# Working through a minibinder for a salmonid V-set domain

The binder covered a surface made mostly of loops on an immunoglobulin V-set domain-containing protein from Salmonidae, the salmon family. There, lysines and arginines lay alongside exposed nonpolar side chains. The binder, 64 residues long, met this surface with two helices. All structures and binding outcomes here were computed, not measured.

Target sequence: MWVLICTALLFSLTERATCQNKAHPAAAPAAANTYSITFSPEKITAQTGLCAVISCTFTHPANVKPTTAIWYKCPSNGKCVQHRKLIFHSKDPSKAQEGYKQRVSLLETDLTKGNCSVIINDIREKDTGMYQFRMLEGPFTYPRKMKITVTGTA

Starting binder: SEEAEQEIEEQMREFRKEFPPWFAEKMRKEGPGLSEEEKQQRYEQESQQAEAVARQVLEKEYGQ

Here is the predicted structure of the unmutated complex.
Amino acid sequence: MWVLICTALLFSLTERATCQNKAHPAAAPAAANTYSITFSPEKITAQTGLCAVISCTFTHPANVKPTTAIWYKCPSNGKCVQHRKLIFHSKDPSKAQEGYKQRVSLLETDLTKGNCSVIINDIREKDTGMYQFRMLEGPFTYPRKMKITVTGTA
Amino acid sequence: SEEAEQEIEEQMREFRKEFPPWFAEKMRKEGPGLSEEEKQQRYEQESQQAEAVARQVLEKEYGQ
Repeated sequence: MWVLICTALLFSLTERATCQNKAHPAAAPAAANTYSITFSPEKITAQTGLCAVISCTFTHPANVKPTTAIWYKCPSNGKCVQHRKLIFHSKDPSKAQEGYKQRVSLLETDLTKGNCSVIINDIREKDTGMYQFRMLEGPFTYPRKMKITVTGTA
Repeated sequence: SEEAEQEIEEQMREFRKEFPPWFAEKMRKEGPGLSEEEKQQRYEQESQQAEAVARQVLEKEYGQ
């Protein structure tokens, strides 16, 4: 029952996040001549009590070696610098905001593969907002934002 | 477009707030053998380089 329901949701409602997503393959090696990030999709709808997957690939110059992933949550208006909250730190989980501790994990821990995807478990209405990725070794947070909108129940 | 330029400049203001503490932490880890003058020269050089890269990334992101 559960396996069939999850499979059908993936085929029919690709804009909705499902639980138990595997890491998706990186499109290209992370090392490149510039910084870029891609979300697929850039907007998702998630339901309370379920999980949401941010599907994410990124590139960086070859002289930057990614070891540490950081994710931020911002208000829905996208004003991140003054209002962003750290929700995930791959090397120091204690830095995550209290409501996000142990709810967020990388789908692929080897950042050299260009995969920045995360799963957010136990989705809550307060998770609605914009999300940004940063690798600690880079000089700036990737500017593109991904949006999650949370609904109550199906 | 004018809307894209405004968004780029807002994001550049965010970069300028984010870069100094990041660079200070980088120098704490990588620069114990450098004089303060050498750290300042490197800051000026690296901030200019990082700003140019950040602007290039933003211009590509907003279709410029």

Each step applied one or more swaps to the best design so far and was compared with it.

## Step 1: E18R

Glu18, in the binder's first helix, formed salt bridges with target Arg84 and Arg134, touched Phe140 and hydrogen-bonded to Thr141. With E18R introduced, predicted affinity fell. The variant could not be placed reliably, probably because it brought positive charge toward the target's arginines.

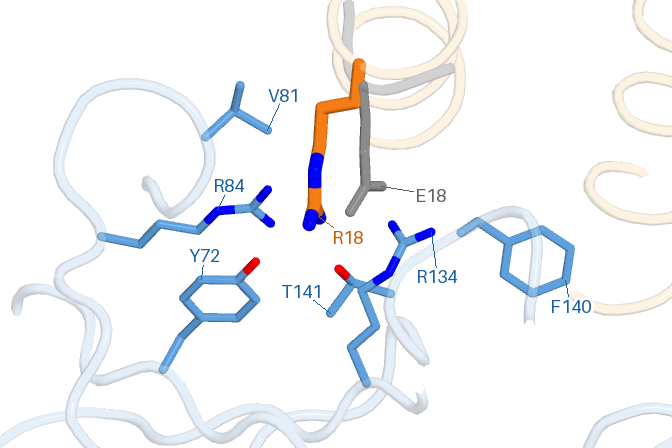
E18R overlaid on the earlier pose near Arg84 and Arg134, with the old side chain gray, the new one orange and target residues blue. Here and below, any dashes link polar atoms that lie close in one sampled model; the discussion ignores those that don't recur across predictions.

## Step 2: E18K

E18K replaced the same salt-bridging glutamate with lysine. This variant was predicted to bind less tightly than the best design so far. Lys18 sat close to target Arg84, and binder Phe15 and Val53 lost touch with target Phe140. Repulsion again seemed likely, and Glu18 stayed.

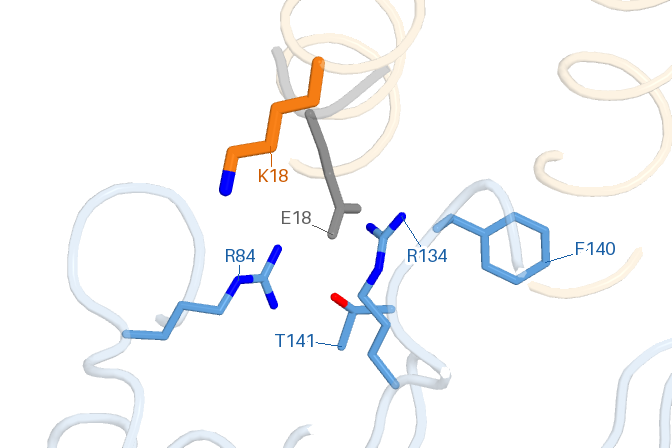
E18K with target Arg84, Arg134, Phe140 and Thr141.

## Step 3: A54H and E61R

In the binder's second helix, Ala54 rested against target Phe140, and Glu61 formed a salt bridge with target Arg144. Predicted affinity after A54H and E61R stood far below that of the best design so far. No dependable binding arrangement emerged. Histidine may have crowded Phe140, or arginine may have repelled Arg144, but the paired swaps could not be judged separately.

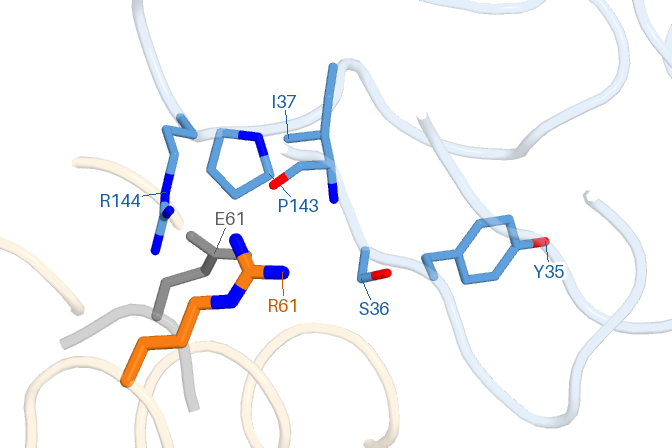
E61R overlaid on the earlier pose near target Pro143 and Arg144.

## Step 4: E18Q and W22N

Binder Glu18 paired with target Arg84 and Arg134. Binder Trp22 lay against target Arg134, Gly138 and Pro139 and hydrogen-bonded to the backbone of Leu136 and Gly138. With E18Q and W22N introduced, computed affinity fell sharply. The binder's position became uncertain. Losing the broad tryptophan ring was a plausible cause, although the charge at position 18 had gone too.

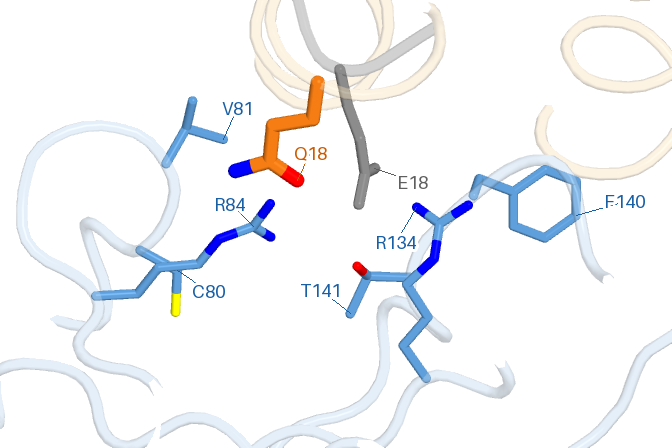
E18Q overlaid on the earlier pose near target Arg84, Arg134 and Thr141.

## Step 5: E14M and E18Y

Binder Glu14 touched target Val81, one helical turn from Glu18 and its salt bridges. The E14M, E18Y variant was predicted to bind about as tightly as the best design so far, and was not kept. The binder shifted: Tyr18 met target Leu136, Met14 only grazed the surface, and Glu7 took over the pairing with target Arg84. These contacts may have offset those lost at binder Phe15, Phe19 and Trp22.

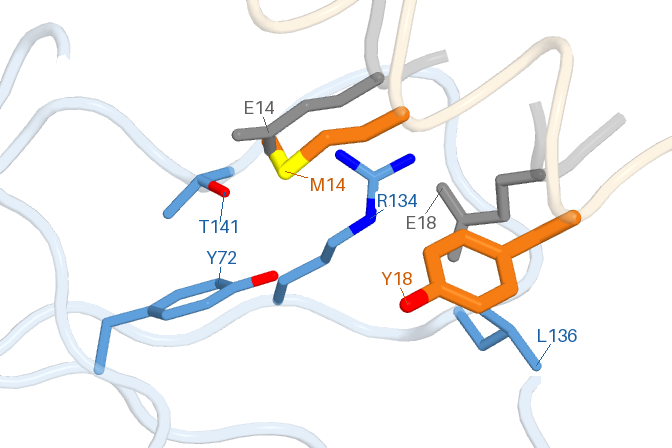
E14M and E18Y near target Tyr72, Arg134, Leu136 and Thr141, with the old binder overlaid on the new pose.

## Step 6: V57L

Val57, in the binder's second helix, lay against target Tyr35 and Pro143. Modelled affinity after V57L stood above that of the best design so far. Leu57 kept both neighbors and also reached Phe140, suggesting that the longer side chain filled this nonpolar patch better. Elsewhere, binder Glu7 paired with target Lys79 and Tyr62 hydrogen-bonded to Lys145, while Glu18 lost its hydrogen bonds to Thr141. Leu57 was carried forward.

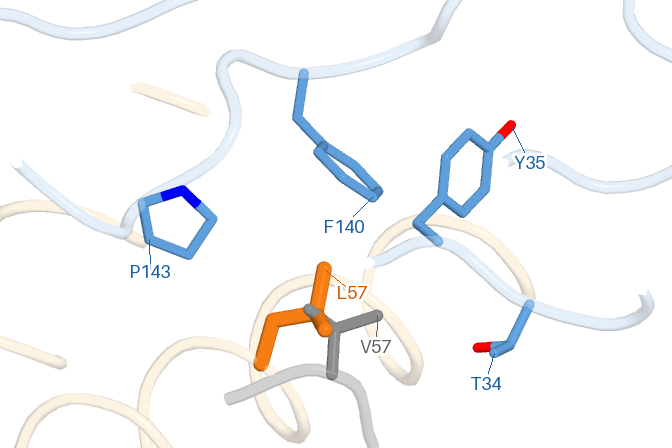
V57L with target Tyr35, Phe140 and Pro143.

## Step 7: E7D

Glu7, early in the binder's first helix, now formed a salt bridge with target Lys79. With E7D introduced, predicted affinity held steady. The shorter Asp7 paired with target Lys145 instead, so an acid here apparently could use either lysine. Glu7 was retained.

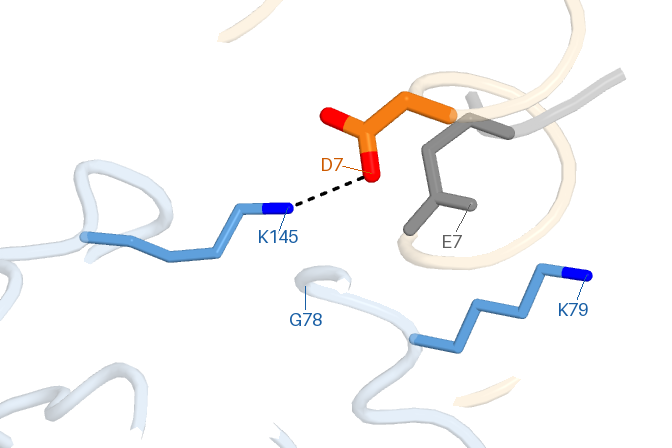
E7D with target Gly78, Lys79 and Lys145.

## Step 8: W22P

Binder Trp22 covered the target loop from Glu137 to Pro139 and hydrogen-bonded to the backbone of Leu136 and Gly138. The W22P variant was expected to bind far less tightly than the best design so far. It had no well-defined place on the target. Proline offers neither a broad aromatic face nor a hydrogen-bond donor, and it can distort a helix. The result suggested that losing tryptophan could also have explained step 4.

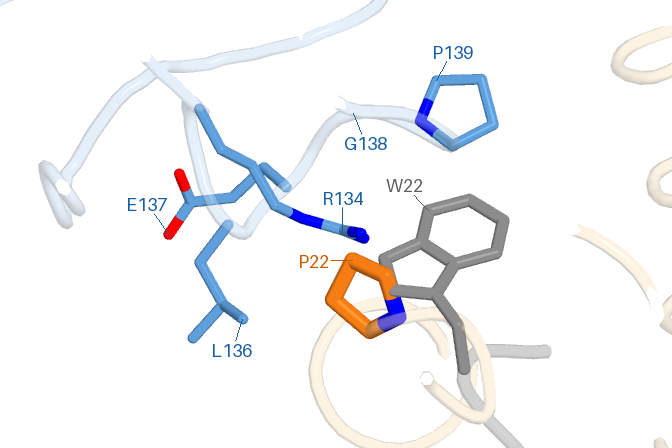
W22P with the target loop from Leu136 to Pro139.

## Step 9: E14K and F19H

In the binder's first helix, Glu14 touched target Val81 and Phe19 rested on target Pro139. Predicted affinity after E14K and F19H stood below that of the best design so far. The binder shifted, leaving Lys14 just brushing Val81 and His19 without a lasting partner. Positive charge near target Arg84, poorer cover for Pro139, or both could have been responsible.

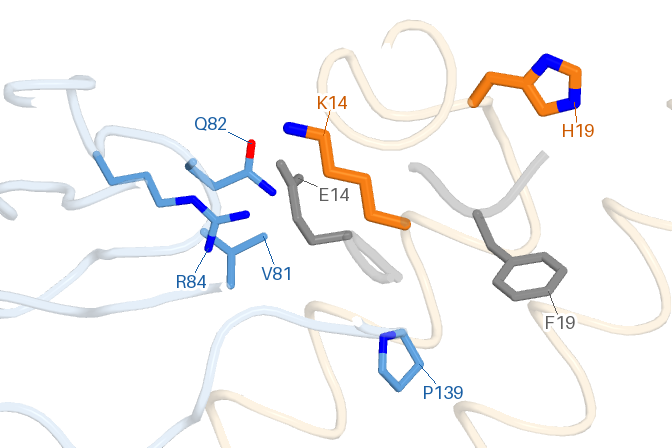
E14K and F19H with target Val81, Arg84 and Pro139.

## Step 10: E18Q and F19Y

Binder Glu18 still held a salt bridge to target Arg84, and Phe19 lay against target Pro139. With E18Q and F19Y introduced, predicted affinity rose sharply. Gln18 hydrogen-bonded to target Arg134 and the backbone of Pro139. Tyr19 kept the contact with that proline, and binder Phe15 now reached it too.

Aromatic rings sit well against proline, so a closer fit around this loop may have helped, but neither swap could be credited alone. Both were carried forward.

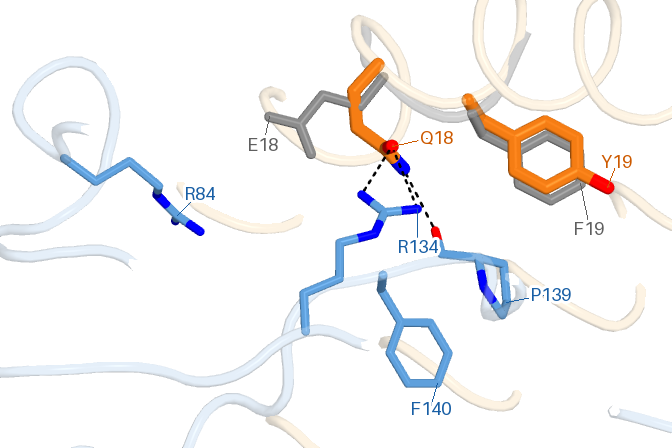
E18Q and F19Y with target Arg84, Arg134, Pro139 and Phe140.

## Step 11: E14I

Binder Glu14 now both touched target Val81 and formed a salt bridge with Arg84. The E14I variant was predicted to bind less tightly than the best design so far. Ile14 kept the valine contact but could not pair with the arginine, which probably explained the drop. Methionine had been tolerated in step 5, but in a shifted pose where binder Glu7 met Arg84. Glu14 stayed.

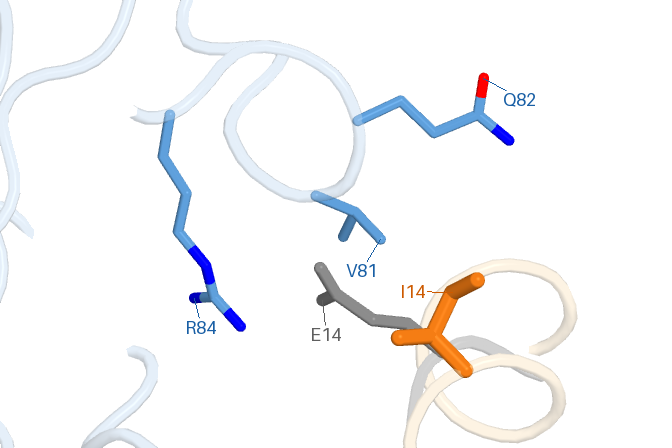
E14I with target Val81, Gln82 and Arg84.

## Step 12: Q11E

Gln11, a turn before Glu14 in the binder, leaned on target Val81. Computed affinity after Q11E stood above that of the best design so far. Glu11 preserved that contact and added a salt bridge to target Arg84. Because glutamate and glutamine are nearly the same shape, the charge was the likely source of the gain. Glu11 was carried forward.

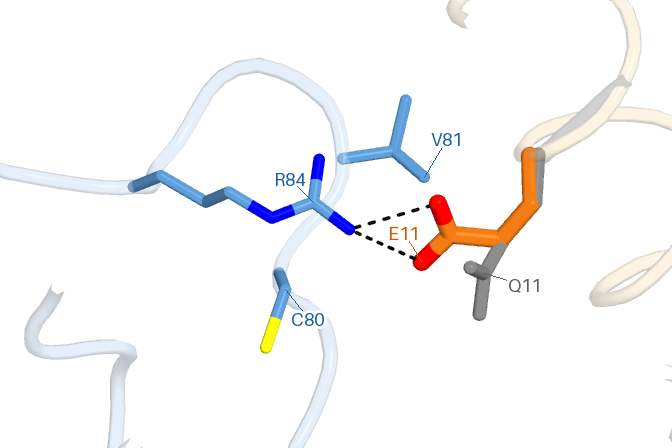
Q11E with target Cys80, Val81 and Arg84.

## Step 13: V53L

Val53, in the binder's second helix, contacted target Tyr35 and Phe140. With V53L introduced, predicted affinity held steady. Leu53 met the same rings and, unlike Leu57, found no new partner, which may explain why its extra length added nothing. Val53 was retained.

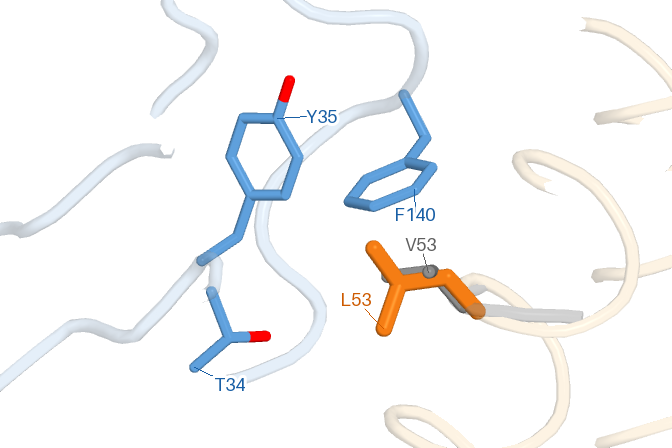
V53L with target Thr34, Tyr35 and Phe140.

## Step 14: E10D

Binder Glu10 lay against target Val81. The E10D variant was expected to bind about as tightly as the best design so far. Asp10 still reached the valine and carried the same charge, so side-chain length seemed to matter little here. Glu10 stayed.

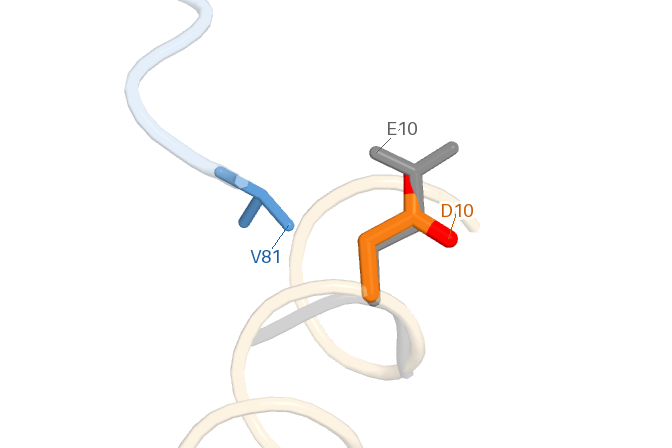
E10D with target Val81.

## Step 15: Q18L

Binder Gln18 hydrogen-bonded to target Arg134 and the backbone of Pro139. Predicted affinity after Q18L stood level with that of the best design so far. Leu18 made no persistent contact, and binder Phe15 lost touch with Pro139. The contacts did not explain why this cost nothing, but the glutamine's hydrogen bonds appeared dispensable. The swap was not kept.

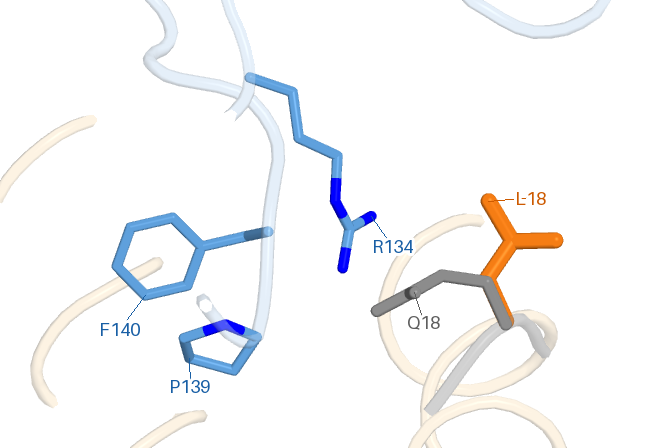
Q18L with target Arg134, Pro139 and Phe140.

## Step 16: F15E

Phe15, in the binder's first helix, rested against target Pro139 and Phe140. With F15E introduced, modelled affinity fell sharply. The variant could not be positioned with any certainty. Despite the target's many basic residues, this spot was nonpolar, and glutamate probably both removed ring contacts and put a charge where it had no partner.

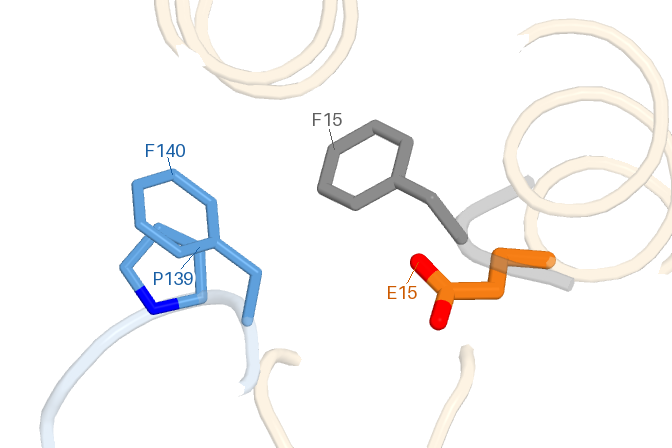
F15E overlaid on the earlier pose near target Pro139 and Phe140.

## The resulting design

The best design overall came from step 12 and carried Q11E, E18Q, F19Y and V57L. It was predicted to bind far more tightly than the starting binder, with a well-defined modelled interface.

Final binder: SEEAEQEIEEEMREFRKQYPPWFAEKMRKEGPGLSEEEKQQRYEQESQQAEAVARQLLEKEYGQ

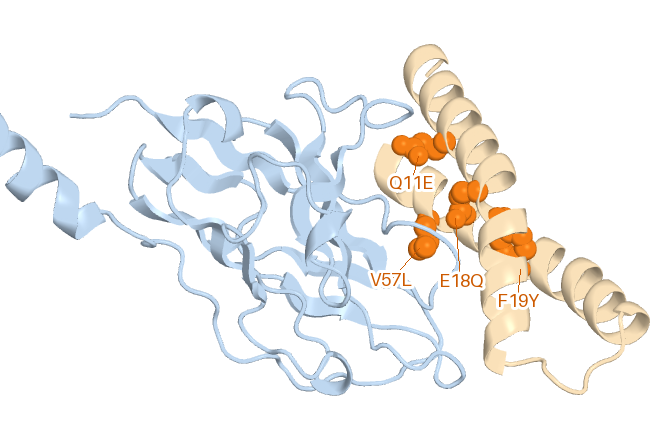
The final complex, with the target pale blue, the binder pale orange and the side chains that differ from the start as orange spheres.

## What this target wanted

The predictions favored a nonpolar center around target Tyr35, Pro139, Phe140 and Pro143. Binder Phe15 and Trp22 appeared essential to it, the tryptophan also hydrogen-bonding to the target loop's backbone. Position 19 carried an aromatic ring against Pro139, with tyrosine favored in combination with Gln18. On the second helix, leucine was preferred to valine at 57, while either served at 53. Ala50, Ala54 and Leu58 completed the patch, though none was varied alone.

Around that center, the predictions favored acids facing the target's basic residues, most clearly glutamates at binder positions 11 and 14 beside Arg84. Either acid served at 7 and 10, and Glu61 paired with target Arg144. Position 18 needed no charge, accepting glutamine or leucine alongside Tyr19.

The changes to avoid were positive charge at 18, an acid in place of Phe15, loss of Trp22, and giving up the salt bridge at 14. Positive charge at 14 or 61 and histidine at 19 or 54 also looked unfavorable, but were tried only in paired swaps.